# Study guide: binding an acidic, cysteine-rich surface on UPF0260 protein ENJ24_04750

How does a small protein hold a surface crowded with negative charge, yet dotted with greasy and aromatic side chains? That is the problem posed by this site on UPF0260 protein ENJ24_04750, from Gammaproteobacteria. An exposed strand offers its backbone for pairing, while aspartates and glutamates surround Leu35, Tyr44 and Trp86.

Target sequence: MQTIPFWRRKSLDEMTQVEWESLCDRCGKCCLYKLEDEESGKVYYTNVVCSLLDFETGCCTHYSERSRLVPGCLTLSTDNIPQLHWMPISCAYRLIAEGEDLPDWHPLRSNDPDSVNNAGISVRAYAIPDSEVNDLDSDLEQYVIEWLE

The binder is a 94-residue minibinder with three helices and a short strand.

Starting binder sequence: NKEIERMLKELEEFMDKILKEAEEAYEKGLKGKIEKLKKEAKEFKEKYKEFLKEAREKGLYYNTQQVQRVPVKILLKERRAKKLIKKLEEEAKN

The predicted pose of the binder on its target:
Amino acid sequence: MQTIPFWRRKSLDEMTQVEWESLCDRCGKCCLYKLEDEESGKVYYTNVVCSLLDFETGCCTHYSERSRLVPGCLTLSTDNIPQLHWMPISCAYRLIAEGEDLPDWHPLRSNDPDSVNNAGISVRAYAIPDSEVNDLDSDLEQYVIEWLE
Amino acid sequence: NKEIERMLKELEEFMDKILKEAEEAYEKGLKGKIEKLKKEAKEFKEKYKEFLKEAREKGLYYNTQQVQRVPVKILLKERRAKKLIKKLEEEAKN
Repeated sequence: MQTIPFWRRKSLDEMTQVEWESLCDRCGKCCLYKLEDEESGKVYYTNVVCSLLDFETGCCTHYSERSRLVPGCLTLSTDNIPQLHWMPISCAYRLIAEGEDLPDWHPLRSNDPDSVNNAGISVRAYAIPDSEVNDLDSDLEQYVIEWLE
Repeated sequence: NKEIERMLKELEEFMDKILKEAEEAYEKGLKGKIEKLKKEAKEFKEKYKEFLKEAREKGLYYNTQQVQRVPVKILLKERRAKKLIKKLEEEAKN
């Protein structure tokens, strides 16, 4: 009982800030640009990622200022997570909010900071920064990756 | 909004025509069609941008966050048509 990991015994709103921040696997998928089909509501991911993402660490280079620097960037909270239908199915915040466990490659389970890359989850393997894309408003569909969930 | 729906239907019909022509040209190796197909694809994109501007002025198809709300199925047809044109070009160079 007392050895149960915090993510199995606490809801998101019961977590400390340190516990909350430790849930992020730094996969980068939430920073990918997305298309939503107006008729069906289906979300398609692209391989275009916010330029603030540090490809060496998987972290935002300007984390505290991200909402100011990137107007579309959202700070996750227990209030907004249920409304974010575009969240990746592998995201820890989504998994815990849905009552699921962390996958075995998650850094909290593996104790290996490279396990996300080794599992092929990180966008760092395939994404390109938005600074390298010339016309995001008109050409984003050319970057859709249909295999991503 | 009936006007936006009409414009969208016309865009879809135009893209369906382009895609069918691109598929036929690629299947039959009709390299003489490449420049016509490129011109049609450019015309589609120009009409699409006009459509999107008008639809957004009426409160439709607006962007939220890093999510673009668009008629994705039509745009994926455009992507396929462009891919076929590019493949035909590459075969014409070889």

The strand, residues 67 to 70, pairs with target residues Lys34 to Glu38. Helix 2 brings lysines to target acids, and helix 3 lies near Asp37, Tyr44 and Glu141. Structures and binding changes alike are computed, the changes from how a structure prediction model rates each variant's interface; nothing here is measured. Each variant is compared with the baseline, which changes only when a variant is predicted to bind better.

## Leucine 75 to phenylalanine, leucine 76 to asparagine

Both edits sit on binder helix 3. In the baseline, Leu75 rests against target Glu141 and Leu76 against target Tyr44. Is this double variant worth synthesizing if the goal is tighter binding?

Prediction: No, it probably binds worse, so the baseline stays. Phe75 now reaches Leu35, Tyr44, Glu141 and Val144, but Asn76 keeps only a marginal contact with Tyr44. Binder Val72 also loses its backbone hydrogen bond to Asp37. A likely reason is that polar asparagine suits the aromatic Tyr44 less well than leucine, though the pair does not show which edit does the harm.

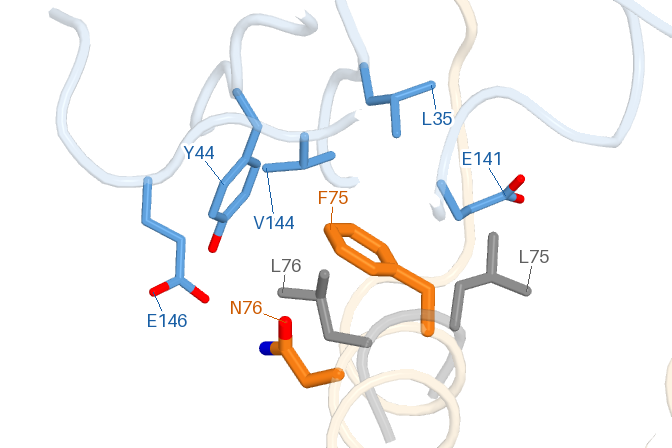
Close-up of leucine 75 to phenylalanine and leucine 76 to asparagine, with old side chains gray, new ones orange, and target residues Leu35, Tyr44, Glu141, Val144 and Glu146 blue. In every panel, a dashed line is a polar contact in that particular model; the description keeps to bonds found in a majority of the models.

## Valine 72 to threonine

Val72 begins binder helix 3. Its backbone hydrogen-bonds target Asp37, and its side chain lies against Asp37 and Tyr44. Does the edit reduce binding to the target?

Prediction: No, binding holds, with no gain to carry forward. Thr72 keeps all those contacts and adds a side-chain hydrogen bond to Asp37. Threonine is close to valine in size, which probably explains the easy swap.

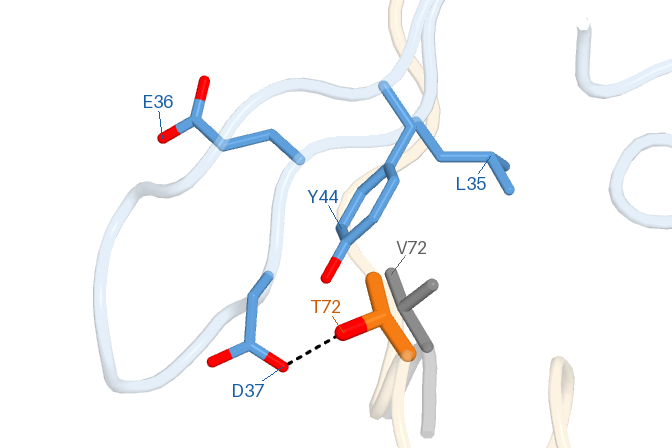
Close-up of valine 72 to threonine, with target residues Leu35, Glu36, Asp37 and Tyr44.

## Valine 70 to threonine

Val70 is on the binder strand. Its backbone pairs with target Glu36 and Glu38, while its side chain covers Leu35. Assuming this variant were built, would it beat the baseline?

Prediction: Probably not; they'd be even, and the baseline stays. Thr70 gives up the contact with Leu35 but keeps the backbone pairing, and neighboring Val72 moves against Glu36. The preserved pairing may be what matters most here.

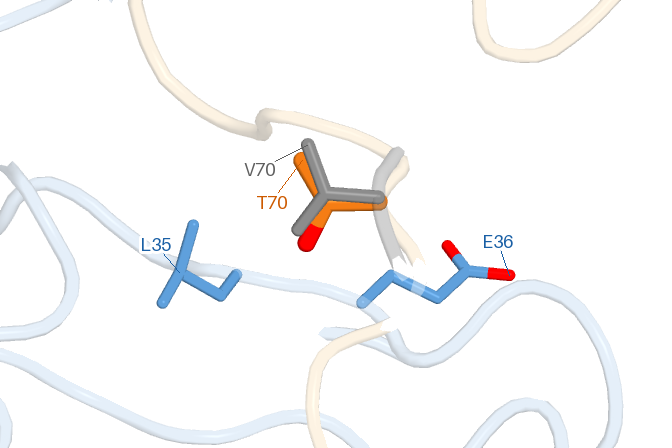
Close-up of valine 70 to threonine, with target residues Leu35 and Glu36.

## Glutamine 65 to glutamate, glutamine 68 to arginine

Gln65, in the loop before the binder strand, touches target Gly72. Gln68, on the strand, pairs with the backbone of Lys34 and Glu36, lies against Leu35 and Leu140, and uses its side chain to hydrogen-bond the backbone of Leu136. Is the variant worth making for tighter binding?

Prediction: Probably not; binding looks unchanged, and the baseline stays. Arg68 keeps the strand pairing and forms a salt bridge with target Asp137, while Glu65 makes only slight contact with Tyr33 and Gly72. The new salt bridge may offset what Gln68 gave up, including its hydrogen bond to Leu136.

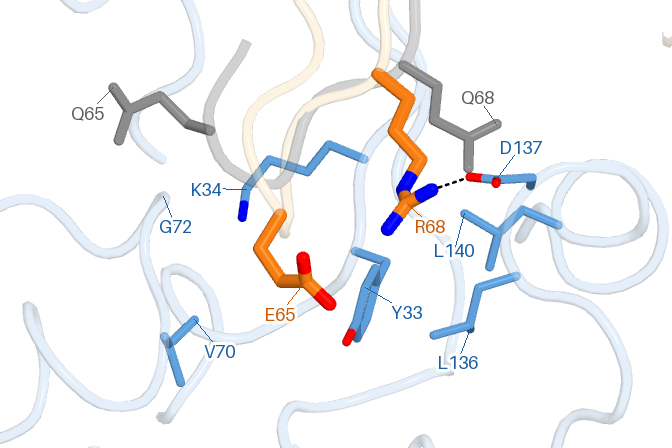
Close-up of glutamine 68 to arginine and glutamine 65 to glutamate, with target residues Tyr33, Lys34, Val70, Gly72, Leu136, Asp137 and Leu140.

## Valine 70 to lysine, proline 71 to glutamate

Here Val70, which pairs with Glu36 and Glu38 and covers Leu35, changes together with Pro71, a loop residue only just near target Asp37. Does this pair of edits reduce binding?

Prediction: Yes, and by a large margin; the baseline stays. The model finds no dependable placement for this variant, so its new contacts cannot be read. Losing the Leu35 contact is not a sufficient explanation, because Thr70 lost it at no predicted cost. Which edit is to blame remains open.

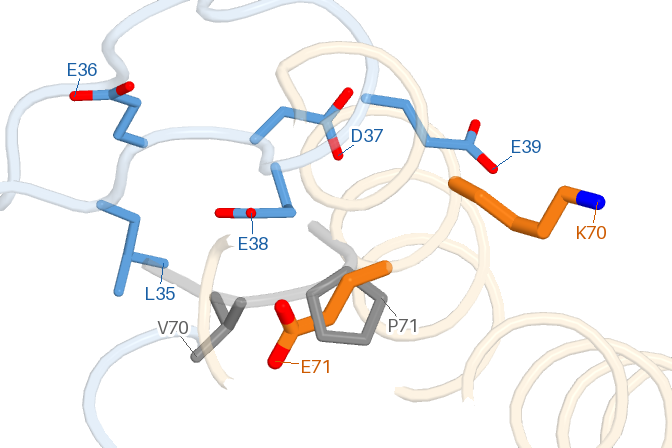
Close-up of valine 70 to lysine and proline 71 to glutamate, the variant laid onto the earlier design's pose, with target residues Leu35, Glu36, Asp37, Glu38 and Glu39.

## Glutamine 66 to threonine

Gln66, at the end of the loop leading into the binder strand, lies against target Tyr33 and pairs with the backbone of Lys34. Would the threonine variant beat the baseline?

Prediction: Probably not; the two look even, and the baseline stays. Thr66 keeps both contacts and adds side-chain hydrogen bonds to Lys34 and to the backbone of Leu32. Both residues are polar and keep the pairing, which probably makes them interchangeable here.

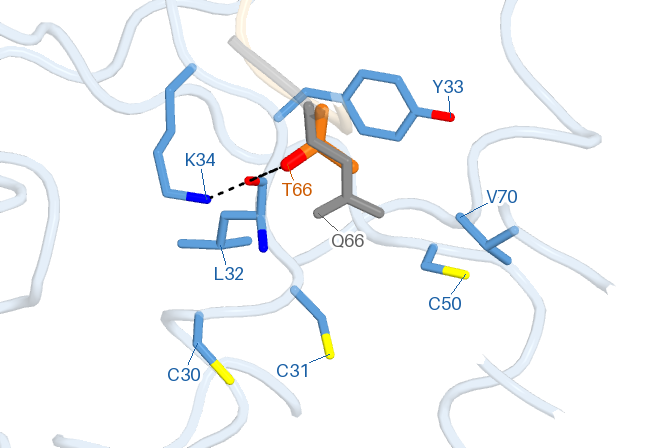
Close-up of glutamine 66 to threonine, with target residues Cys30, Cys31, Leu32, Tyr33, Lys34, Cys50 and Val70.

## Leucine 75 to phenylalanine

This edit tests Phe75 alone, with Leu76 left in place. Leu75 touches target Glu141 in the baseline. Is the variant worth synthesizing for tighter binding?

Prediction: No, it probably binds worse; the baseline stays. Phe75 touches Leu35 as well as Glu141, yet Leu76 loses Tyr44 and Val72 loses its backbone hydrogen bond to Asp37. The larger ring probably crowds this part of the helix, so its own extra contact comes at its neighbors' expense.

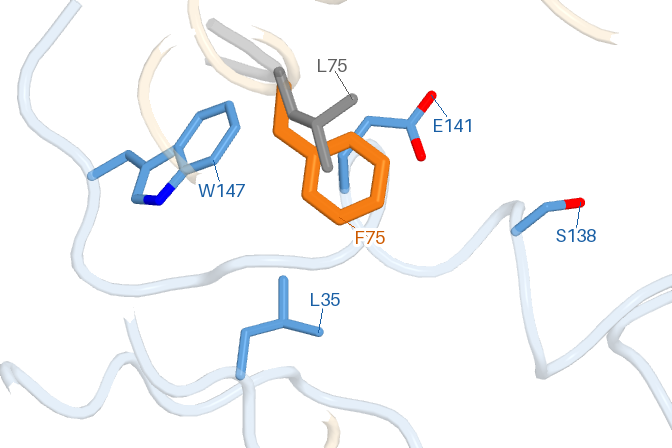
Close-up of leucine 75 to phenylalanine, with target residues Leu35, Ser138, Glu141 and Trp147.

## Valine 67 to alanine, lysine 73 to aspartate

Val67 opens the binder strand and lies against target Lys34, Glu36 and Trp86. Lys73, on helix 3, is only marginally in touch with Asp37. Do these edits reduce binding?

Prediction: No, binding holds, and the baseline stays. Ala67 touches Lys34 and Leu35 but no longer Glu36 or Trp86; Asp73 stays at the edge of Asp37. Binder Lys49 also loses its salt bridge with Asp135. The contacts do not explain why these losses cost nothing.

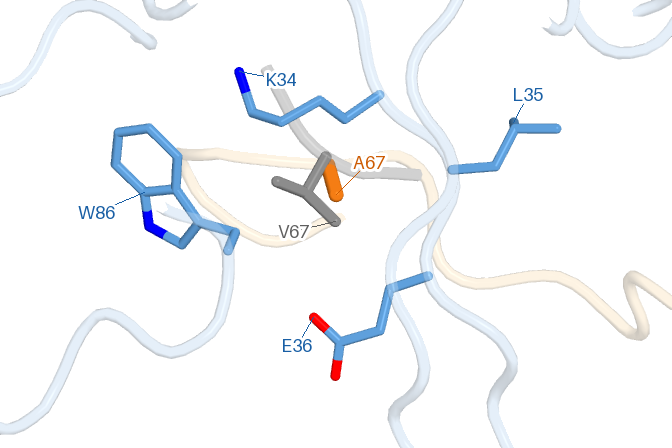
Close-up of valine 67 to alanine, with target residues Lys34, Leu35, Glu36 and Trp86.

## Lysine 93 to arginine

Lys93 lies near the far end of binder helix 3 and has no steady contact with the target. Would arginine there beat the baseline?

Prediction: Probably not; they'd be even, and the baseline stays. Arg93 makes no steady contact either. The edit keeps the positive charge and lies away from the interface, so little change is expected.

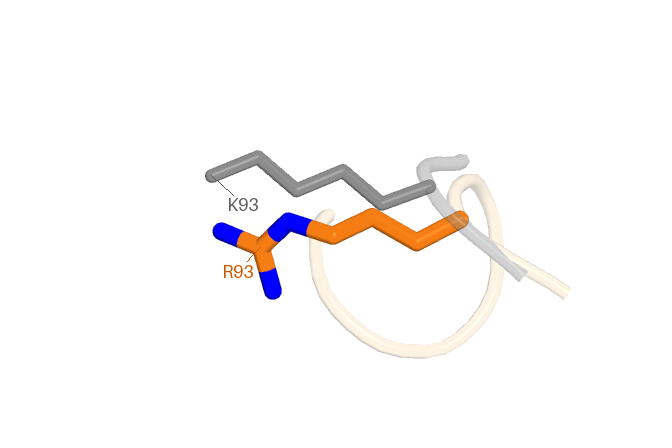
Close-up of lysine 93 to arginine, with no target residue close enough to be drawn.

## Leucine 76 to proline

Leu76, on binder helix 3, rests against target Tyr44. Is the proline variant worth making for tighter binding?

Prediction: No, it probably binds worse; the baseline stays. Pro76 leaves Tyr44 for Trp147. Nearby, Val72 loses its backbone hydrogen bond to Asp37, and Arg79 loses its hydrogen bond to the backbone of Glu141. Proline tends to disturb helices, which may be why the neighbors suffer too.

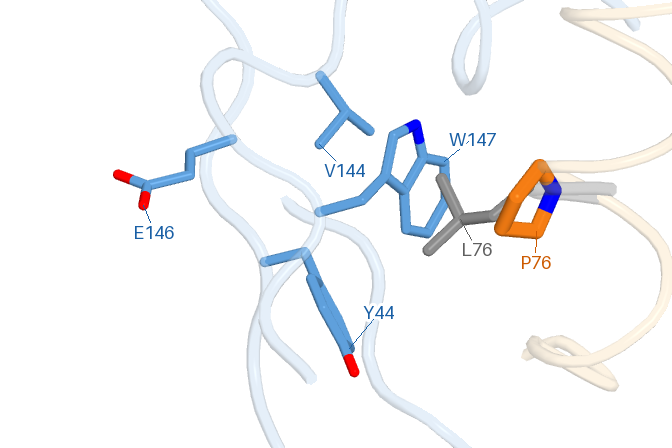
Close-up of leucine 76 to proline, with target residues Tyr44, Val144, Glu146 and Trp147.

## Lysine 49 to glutamate

Lys49, on binder helix 2, forms a salt bridge with target Asp135 and touches Ser138. The edit reverses its charge. Does that reduce binding?

Prediction: No, binding holds, though the baseline stays. Glu49 has no steady contact with the target, as might be expected of an acid facing an acid. Elsewhere, binder Arg79 gains a salt bridge with Glu146, which may compensate.

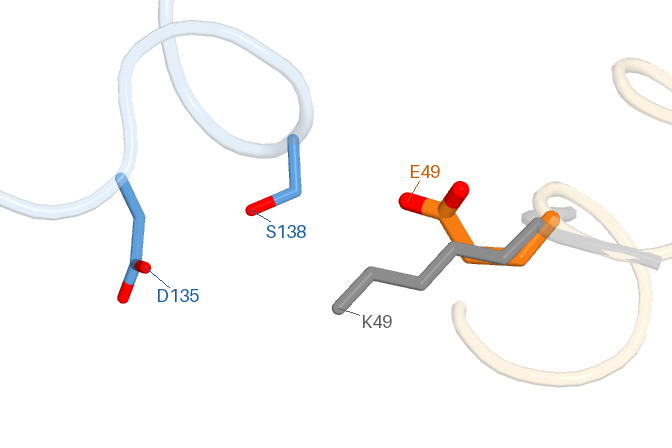
Close-up of lysine 49 to glutamate, with target residues Asp135 and Ser138.

## Lysine 49 to asparagine, tyrosine 61 to histidine

Lys49 again starts with its Asp135 salt bridge and Ser138 contact. Tyr61, in the loop before the strand, lies against target Glu38. Would this double variant beat the baseline?

Prediction: Probably not; it would fall short, and the baseline stays. Asn49 only grazes Ser138, His61 has no steady contact, and binder Arg69 trades its salt bridge with Glu38 for simple packing. Since Glu49 alone did no predicted harm, losing the lysine's salt bridge may not be the whole story. Losing Tyr61 is a suspect, but it is not tested alone.

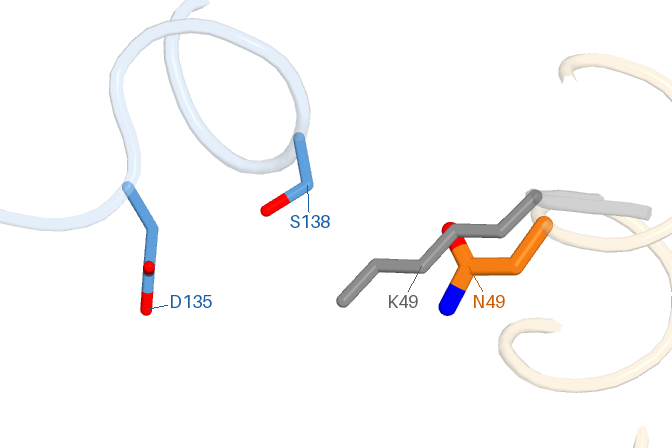
Close-up of lysine 49 to asparagine, with target residues Asp135 and Ser138.

## Leucine 75 to glycine

The edit removes the whole side chain of Leu75, which touches target Glu141 from binder helix 3. Glycine is also usually a poor helix former. Is this variant worth synthesizing for tighter binding?

Prediction: Yes, likely worth it; it is predicted to bind better and becomes the baseline. Gly75 is only lightly in contact with Glu141 and Gln142. Binder Tyr48 now hydrogen-bonds Glu141 and lies against it, and Leu52 reaches Ser138, although Lys45 and Arg69 lose salt bridges. The likely reason is that a smaller residue leaves room for these helix 2 contacts.

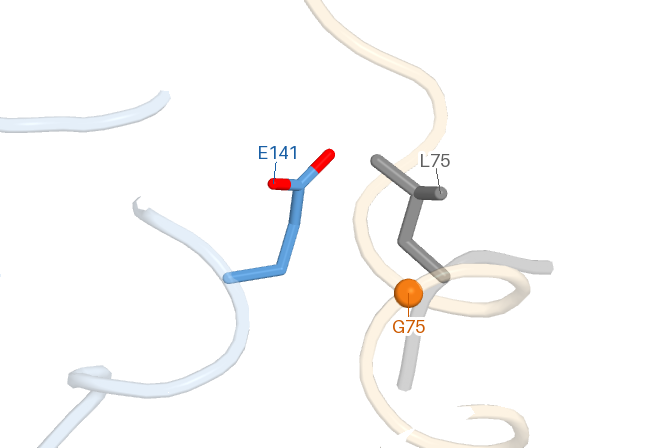
Close-up of leucine 75 to glycine, with target residue Glu141.

## Valine 72 to threonine, arginine 79 to valine

With Gly75 in place, Val72 touches Leu35, Asp37 and Tyr44 and keeps its backbone hydrogen bond to Asp37. Arg79, further along helix 3, lies against target Gln142 and hydrogen-bonds the backbone of Gln142 and Val144. Do these edits reduce binding?

Prediction: No, they increase it, and the variant becomes the baseline. Thr72 keeps Asp37 and Tyr44 but not Leu35; Val79 gives up the hydrogen bonds and lies against Glu141 and Gln142. The contacts do not clearly explain the gain. Thr72 alone was neutral in an earlier background, and Val79 is not tested alone, so the credit stays shared.

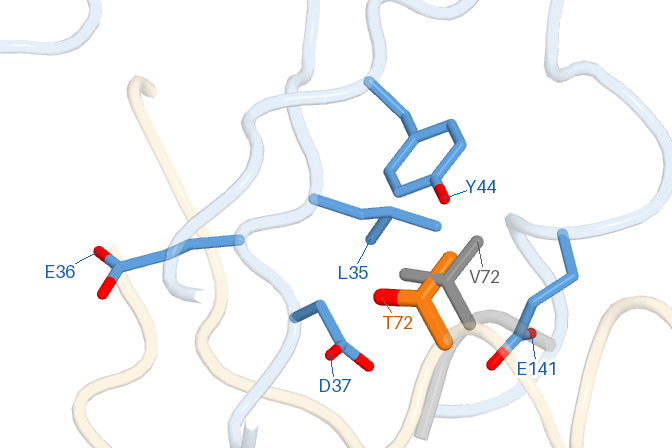
Close-up of valine 72 to threonine, with target residues Leu35, Glu36, Asp37, Tyr44 and Glu141.

## Valine 67 to tyrosine, glutamine 68 to valine

Val67 lies against target Lys34, Glu36 and Trp86. Gln68 pairs with Lys34 and Glu36, touches Leu35, and hydrogen-bonds the backbone of Leu136 through its side chain. Would this variant beat the baseline?

Prediction: Probably not; it would fall far short, and the baseline stays. Tyr67 keeps its contacts and adds a hydrogen bond to Glu36. Val68 keeps the pairing but loses the Leu136 hydrogen bond, lying instead against Leu35, Asp137 and Leu140. Binder Leu8, Tyr62 and Thr64 also lose contacts. Valine's lack of a polar group may hurt beside Asp137, but the two edits are not separated.

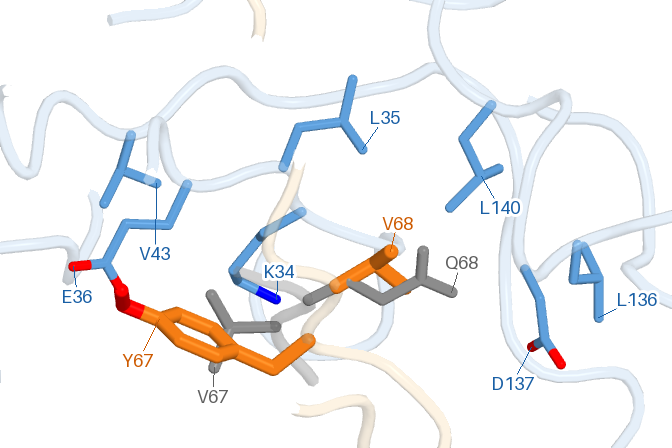
Close-up of glutamine 68 to valine and valine 67 to tyrosine, with target residues Lys34, Leu35, Glu36, Val43, Leu136, Asp137 and Leu140.

## Glycine 75 to phenylalanine, leucine 76 to tryptophan

Gly75 is only lightly in contact with target Glu141, while Leu76 lies against Tyr44 and Val144. Both edits add a large aromatic side chain. Is the variant worth making for tighter binding?

Prediction: No, it probably binds far worse; the baseline stays. Phe75 touches Tyr44 and Glu141, and Trp76 touches Tyr44 and Glu146, but Leu8, Tyr62 and Thr64 lose contacts elsewhere. Excess bulk is the likely problem, with the share owed to each edit unknown.

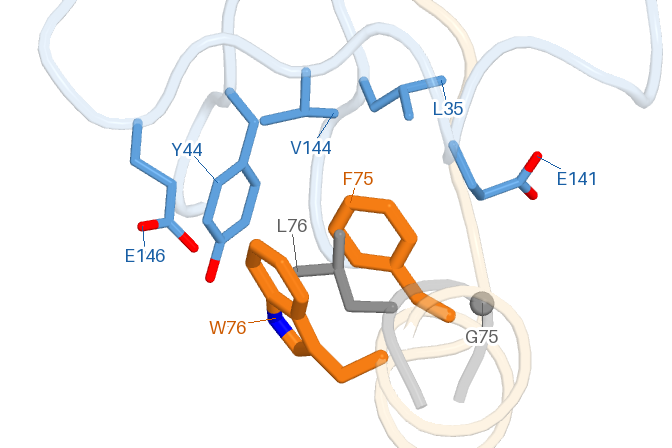
Close-up of leucine 76 to tryptophan and glycine 75 to phenylalanine, with target residues Leu35, Tyr44, Glu141, Val144 and Glu146.

## The overall best design

The best design carries leucine 75 to glycine, valine 72 to threonine and arginine 79 to valine. It is predicted to bind far better than the start, with a confidently modelled interface.

Final binder sequence: NKEIERMLKELEEFMDKILKEAEEAYEKGLKGKIEKLKKEAKEFKEKYKEFLKEAREKGLYYNTQQVQRVPTKIGLKEVRAKKLIKKLEEEAKN

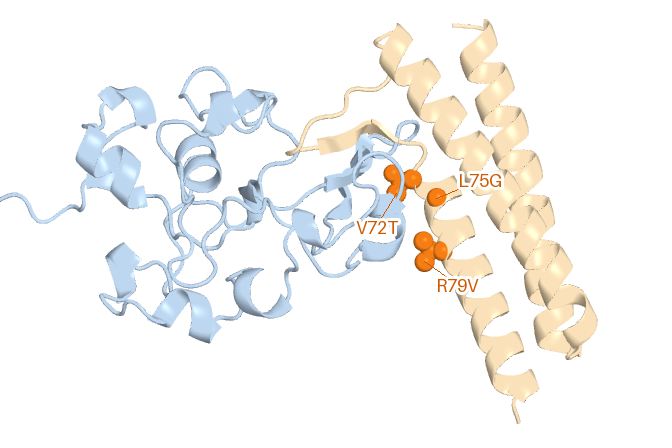
The whole final complex, target pale blue and binder pale orange, with the side chains that differ from the start as orange spheres.

## What this target wants from a binder

The predictions favor a strand that pairs with target Lys34, Glu36 and Glu38. Threonine is tolerated at binder positions 66 and 70, where it keeps that pairing. At 67 and 68, alanine and arginine are each tolerated within a neutral pair, but tyrosine 67 with valine 68 is costly. So is lysine 70 with glutamate 71, for reasons that stay unresolved.

On helix 3, position 75 favors glycine, with phenylalanine predicted worse wherever it appears. Position 76 favors leucine against Tyr44: proline fails alone, while asparagine and tryptophan fail only in company with Phe75. Position 72 suits valine or threonine, both of which keep the backbone hydrogen bond to Asp37. Valine at 79 belongs to a winning pair, so its own value is uncertain.

Basic side chains suit the acidic rim: in the final model Lys45 meets Asp139, Lys49 meets Asp135 and Lys73 meets Glu39. Even so, Glu49 was neutral, so no single salt bridge there should be assumed essential. Tyr61 is worth keeping near Glu38 until it is tested alone. Above all, the predictions advise against adding bulk to helix 3 merely to gain contacts, since neighboring contacts may be lost in exchange.